# Mutating a minibinder against a family 4 glycosyltransferase

The target was a glycosyltransferase family 4 protein from Methanobacteriaceae.

Target sequence: MKSDLGLENRLTFGYIGADSKWQGVDNLIETGRRIDDDDLQFLYVGFSRNTVRSHNELYLPRVPFDEVKYYYGACDVLVLPRPPHKSAEVAAPTKFAEYAAMGRPILTTDVGDAADLVRKYECGIVVDDNRPENLLRGIETFKSLPEDELVRMGENARRMAEEEFSMEKMKQDLKNVIESLGV

Starting binder: MDLGELLRALYEIAEEVEYFPAFDILEVYVEDEPDKVNEVKRLAKRAGYEGLYVPAEHVIAPEGIALVVFIGQ

Computed backbone of the complex, before any changes:
């Protein structure tokens, strides 16, 4: 997959999904555009209307549902660049769980349970918020890591997904959240 | 109803649809209007999913947008 996309030999930070404002992907895009380093690149899948390639960016439109896993495989690090928000977001666990299940290190902002789990399992880097300077620090930290540390973080992410996120647990947690909201 | 058919139907009525293959979960953002929410839940049932409704006041999205989470069986 990496070679088919022209991504081989570069550290690839990926975001796969919709560009809803609460996901904060615009701040990641801004961050990537501040980087002038030929060894770093950014893959964005699922919200561009057309395939767009420029310097360190590749945008792909929404891909067939049975191909999504292959695009996750093109990423070395998956990014959750969410802005600060209140803790009651029902949908927040699902994208994090999906990223973890793909077995890649995770760069996340310090929002909700995702940050606590990344710290607990040592499966990525947590930054304070999605301001470009903070995201950049996280990206530079990943660039400084040896490859075997990236592999270890990915293995930790897979283990976290297996331990924390089952179909039964996600279903029960969603029901518990709904009950806690009085609806 | 297979997943491809479901996704095509959902894109005609939802504001946003996201599929998560690792867990066979869909997140469907739709106007929080009874007819639209009920149609999304009906599509969930026809495709073999449990559809869990979250009213707009509990969703971080544009105002008036509900979430229906599809859990695979």

All binding outcomes here came from scoring the interfaces of predicted structures, with nothing measured.

## The first helix, first strand and following loop

The first mutant carried L3→M in the binder's first helix, where leucine rested against target F65. It ranked lower than the starting design, which remained the incumbent, the best design so far. Methionine still reached target F65, so the local contacts did not explain the drop, though a more flexible chain may cost more to hold still.

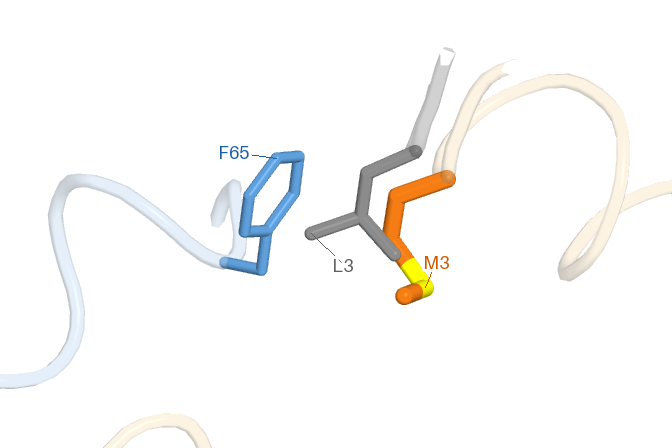
L3→M beside target F65, with the old side chain gray, the new one orange and target residues blue. Each close-up shows one of several predicted models, with close polar atoms joined by dashes; the text counts only contacts that most of the models share.

In the first strand, E18→Y replaced a glutamate that lay against target G17 and formed a salt bridge with target K95. This was predicted to weaken binding greatly. Tyrosine touched target A18 instead, and binder E16 lost its contact there. A neutral ring cannot pair charges with lysine, which probably accounted for much of the loss.

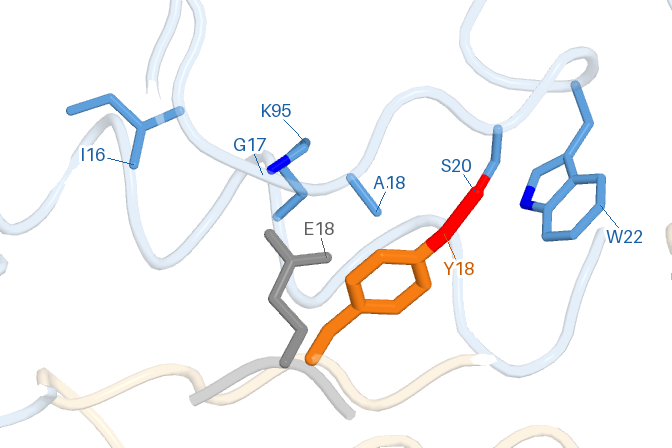
E18→Y near target G17, A18 and K95.

F20→T and Y53→E came together. Binder F20, in the first strand, sat against target T94, K95 and E98, while binder Y53, in the third, only grazed target I178. The mutant ranked far lower. It could not be placed reliably on the target, so removal of the phenyl ring was a plausible cause but not an isolated one.

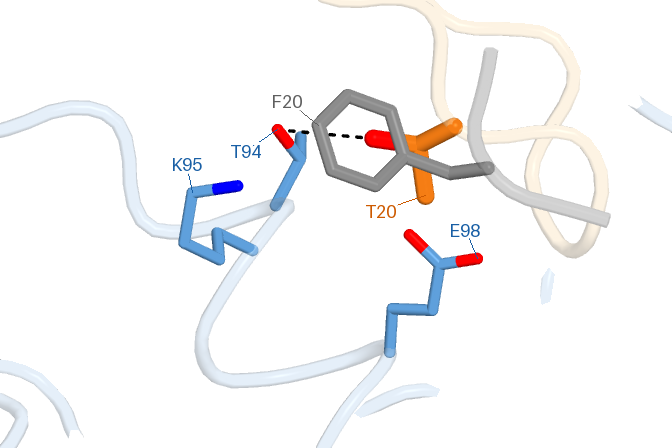
F20→T with target T94, K95 and E98.

A22→D altered the following loop, where alanine's backbone hydrogen-bonded to target E98. The result was far inferior by the score. Aspartate kept that bond and gained a salt bridge to target K69, but put its negative charge beside target E98. The repulsion likely outweighed the new attraction.

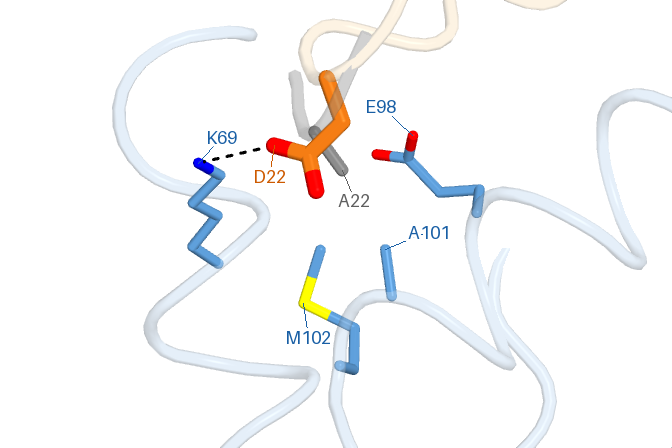
A22→D near target K69 and E98.

The pair E18→Q and F20→H changed both the salt-bridge partner of target K95 and the ring lying over target T94, K95 and E98. This mutant was predicted to bind much worse. No trustworthy arrangement of the complex emerged. Neutralizing the charge and making the ring more polar could each have hurt.

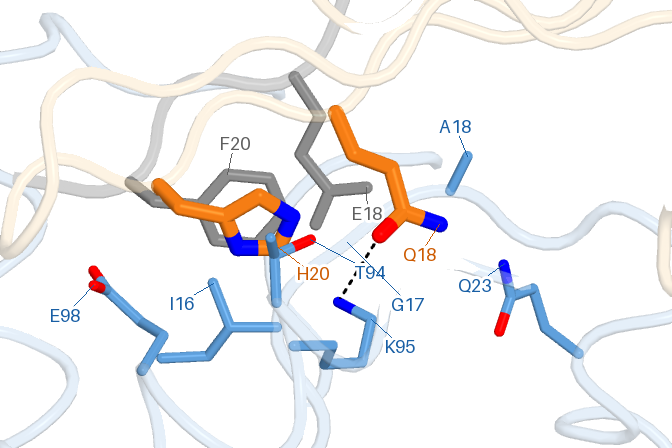
E18→Q and F20→H with target G17, T94, K95 and E98.

## The loop facing target W22 and the second strand

I60→E changed a loop isoleucine that touched target W22, H85 and E89, with a backbone hydrogen bond to the last. It was predicted to strengthen binding, and the mutant became the incumbent. Glutamate retained that bond and the contacts with target W22 and E89. These contacts offered no clear explanation, although a polar side chain may suit this largely polar patch.

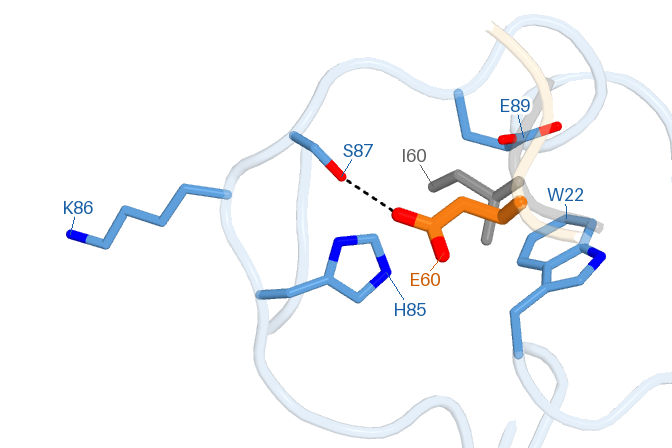
I60→E among target W22, H85, K86 and E89.

On that background, E27→D accompanied E60→M. Binder E27, in the second strand, touched target A91 and hydrogen-bonded to target T94, while binder E60 lay against target W22 and E89. The pair was predicted to diminish binding. Methionine kept both neighbours without the backbone bond, and aspartate made no lasting contact, perhaps because it is one carbon shorter. Either change could have been responsible.

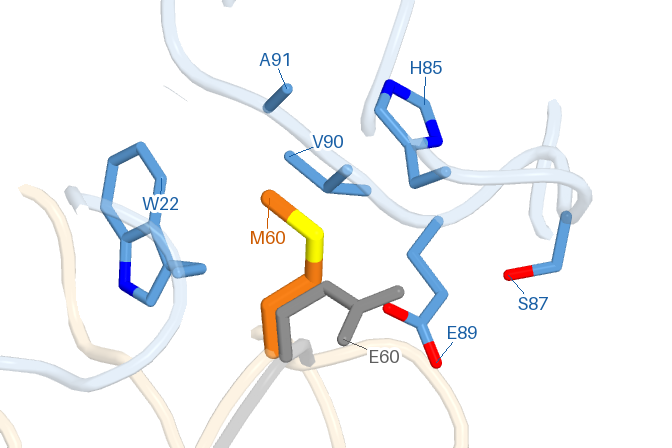
E60→M beside target W22 and E89.

Also in the second strand, D24→H replaced an aspartate that only skimmed target M167. The mutant ranked lower. Histidine settled against target M167 while binder F23 lost contact with it, suggesting that the new contact displaced a more useful one.

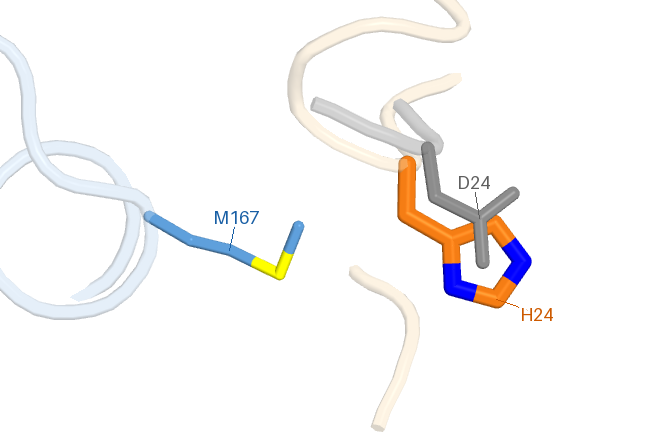
D24→H next to target M167.

E60→A trimmed the loop glutamate lying against target W22 and E89 to a methyl group. It was inferior by the score. Alanine touched only target E89, although binder Y29 now met target W22. Position 60 probably needed a longer side chain to span the patch.

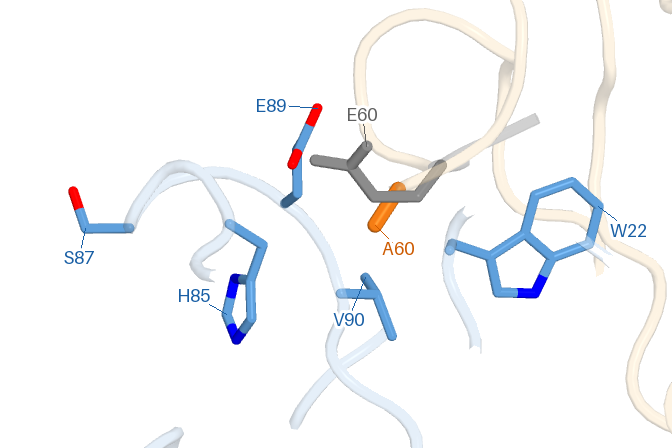
E60→A near target W22, H85 and E89.

## Contacts with target R62 and I178

Y11→R was combined with V59→N. The first-helix tyrosine leaned on target R62 and hydrogen-bonded to it, whereas the loop valine hardly reached target E89. The mutant was predicted to bind worse. Asparagine just brushed target H85, and the new arginine lay against target R62. Repulsion between these positive charges was a likely contributor, though neither mutation was tried alone.

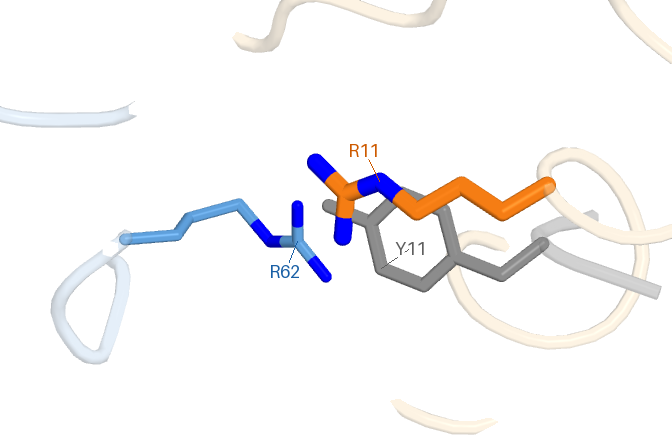
Y11→R beside target R62.

Next came Y29→M with V54→D. Binder Y29, in the second strand, made only glancing contact with target W22, E89 and A91, while binder V54, in the third, nestled against target V90 and I178. Together the mutations were predicted to weaken binding. The binder shifted, methionine met target W22, and aspartate found no stable partner. A carboxylate probably suited the hydrophobic patch poorly, but the two effects could not be separated.

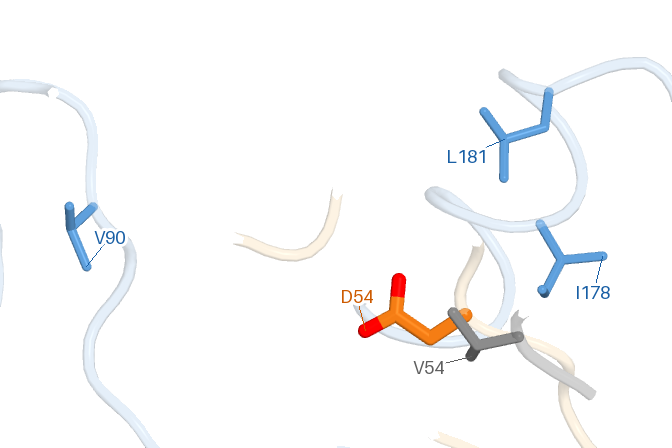
V54→D with target V90, I178 and L181.

## The loop over target E98

P21→S and F23→Y changed the loop between the first two strands. Proline touched target E98, and phenylalanine lay among target A97, E98, A101, F165, S166, M167 and M170. The pair was predicted to boost binding and joined E60 in the new incumbent. Serine hydrogen-bonded to target E98 through both its side chain and its backbone, where proline has no amide hydrogen to donate. Tyrosine kept most of the ring's contacts and added a hydrogen bond to the backbone of target F165. Adding polar bonds while preserving packing likely helped, though neither mutation could take sole credit.

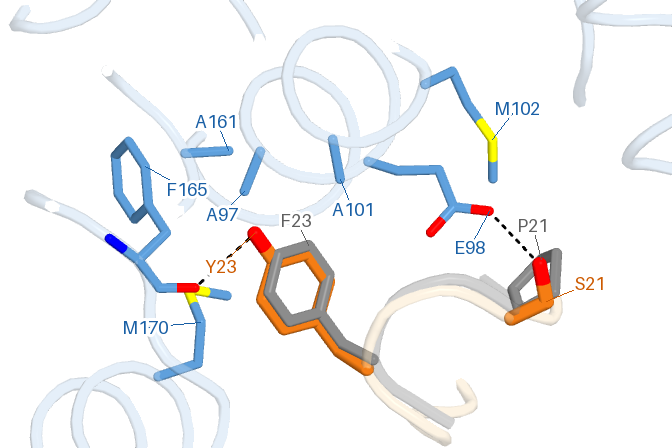
P21→S and F23→Y among target A97, E98, A101, F165 and M170.

## Packing around target F65 and the T94 helix

G4→E put a charged side chain in the first helix, where glycine scarcely met target F65. It ranked lower than the incumbent. Glutamate made similarly little contact, while binder L7 lost its hold on target F65, so the mutation may have disturbed how the helix sat.

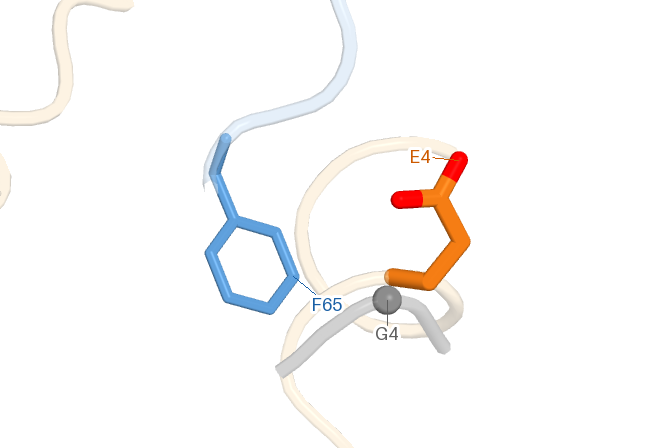
G4→E near target F65.

F20→M exchanged the ring over target T94, K95 and E98 for a flexible hydrophobic chain. It was predicted to diminish binding. Methionine touched the same residues, but binder I25 lost contact with target T94. This single mutation suggested that the ring's flat, rigid shape mattered beyond its hydrophobicity.

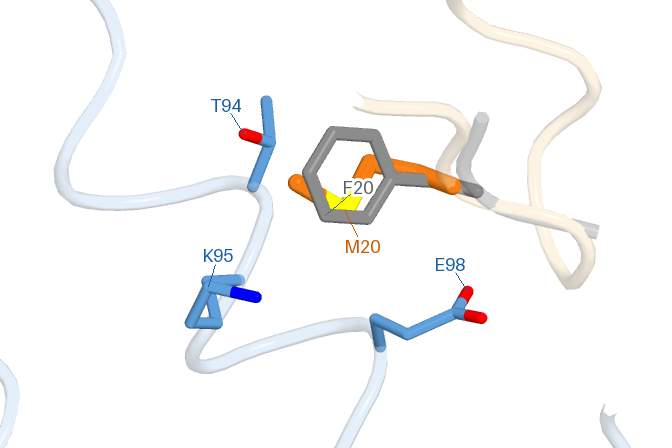
F20→M against target T94, K95 and E98.

Y23→V shortened the loop residue that lay among target A97, E98, A101, M167 and M170 and bonded to the backbone of target F165. By the score, the mutant was inferior. Valine reached only target M170, and binder S21 lost its side-chain bond to target E98. Valine was presumably too small to fill the site.

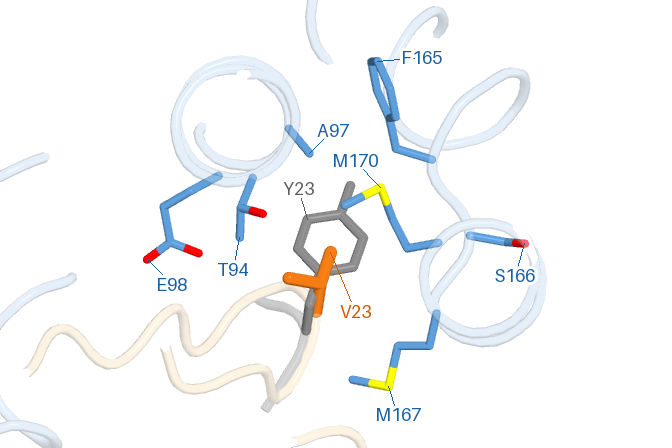
Y23→V with target A97, E98, F165 and M170.

F20→Q was paired with P55→D, replacing the ring over target T94, K95 and E98 and a loop proline resting on target V183. Binding was predicted to be far worse. Glutamine hydrogen-bonded to target T94 but no longer touched target K95. Aspartate only grazed target L181, and binder V54 came away from target V90 and I178. The new bond apparently could not repay packing lost in two places, though each mutation's share was unknown.

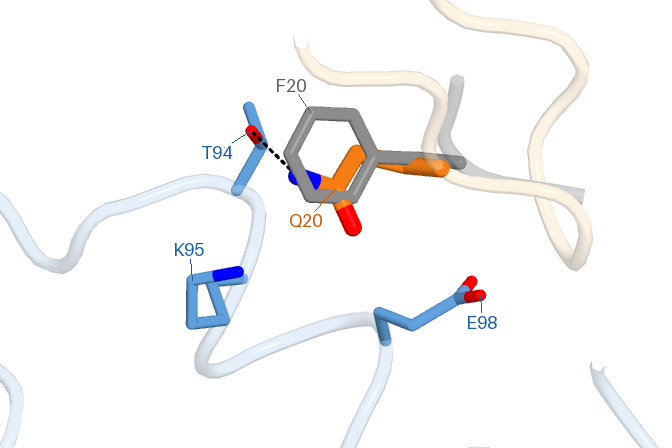
F20→Q beside target T94, K95 and E98.

In the first helix, L7→H replaced a leucine lying against target F65. The mutant ranked lower. Histidine kept that contact, and binder V17 and L26 also reached target F65. The contacts left the result unexplained, although a polar ring may be a poorer partner for phenylalanine than leucine is.

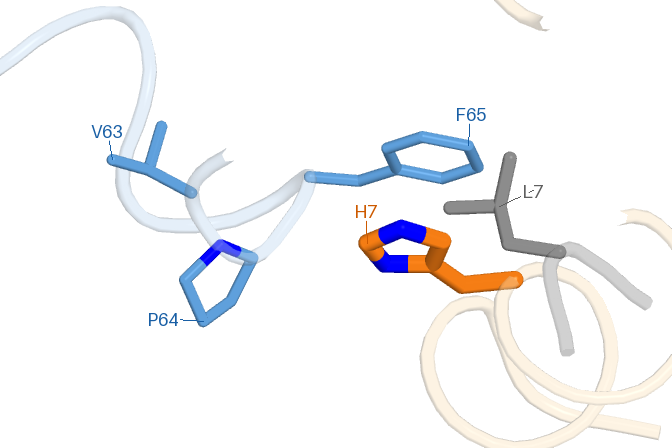
L7→H near target V63, P64 and F65.

## What the target wants from a binder

The best design carried P21→S, F23→Y and I60→E. It ranked far higher than the start, and its interface was predicted with confidence.

Final binder: MDLGELLRALYEIAEEVEYFSAYDILEVYVEDEPDKVNEVKRLAKRAGYEGLYVPAEHVEAPEGIALVVFIGQ

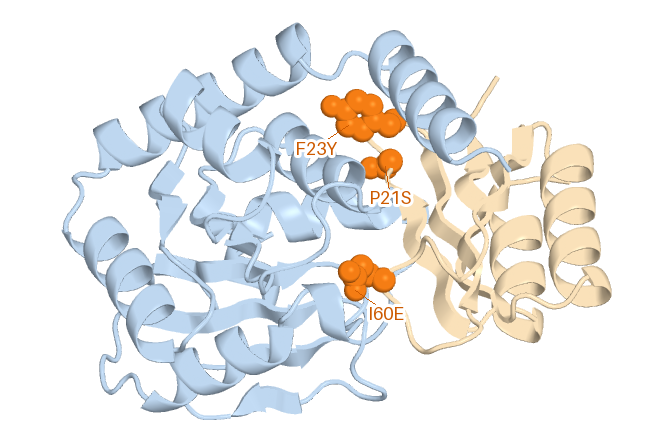
The whole final complex, with the target pale blue, the binder pale orange and side chains that differ from the start as orange spheres.

The predictions favored aromatic rings at binder positions 20 and 23, surrounded by well-matched polar groups. Phenylalanine suited position 20, while Y23 and S21, introduced together, supplied hydrogen bonds to target F165 and E98. Glutamate was favored at binder position 18 for target K95, and probably at 27 for target T94.

Elsewhere on the binder, the predictions favored glutamate at 60, which in the final model also hydrogen-bonded to the backbone of target K86, and leucines at 3 and 7 against target F65. Paired mutations gave less direct support for keeping binder Y11 against target R62 and binder V54 and P55 on hydrophobic patches.

The predictions argued against an acid at binder position 22 beside target E98, shrinking either central ring and, less certainly, placing charge beside target R62 or I178. A new salt bridge or hydrogen bond was not enough when it came with repulsion or lost packing.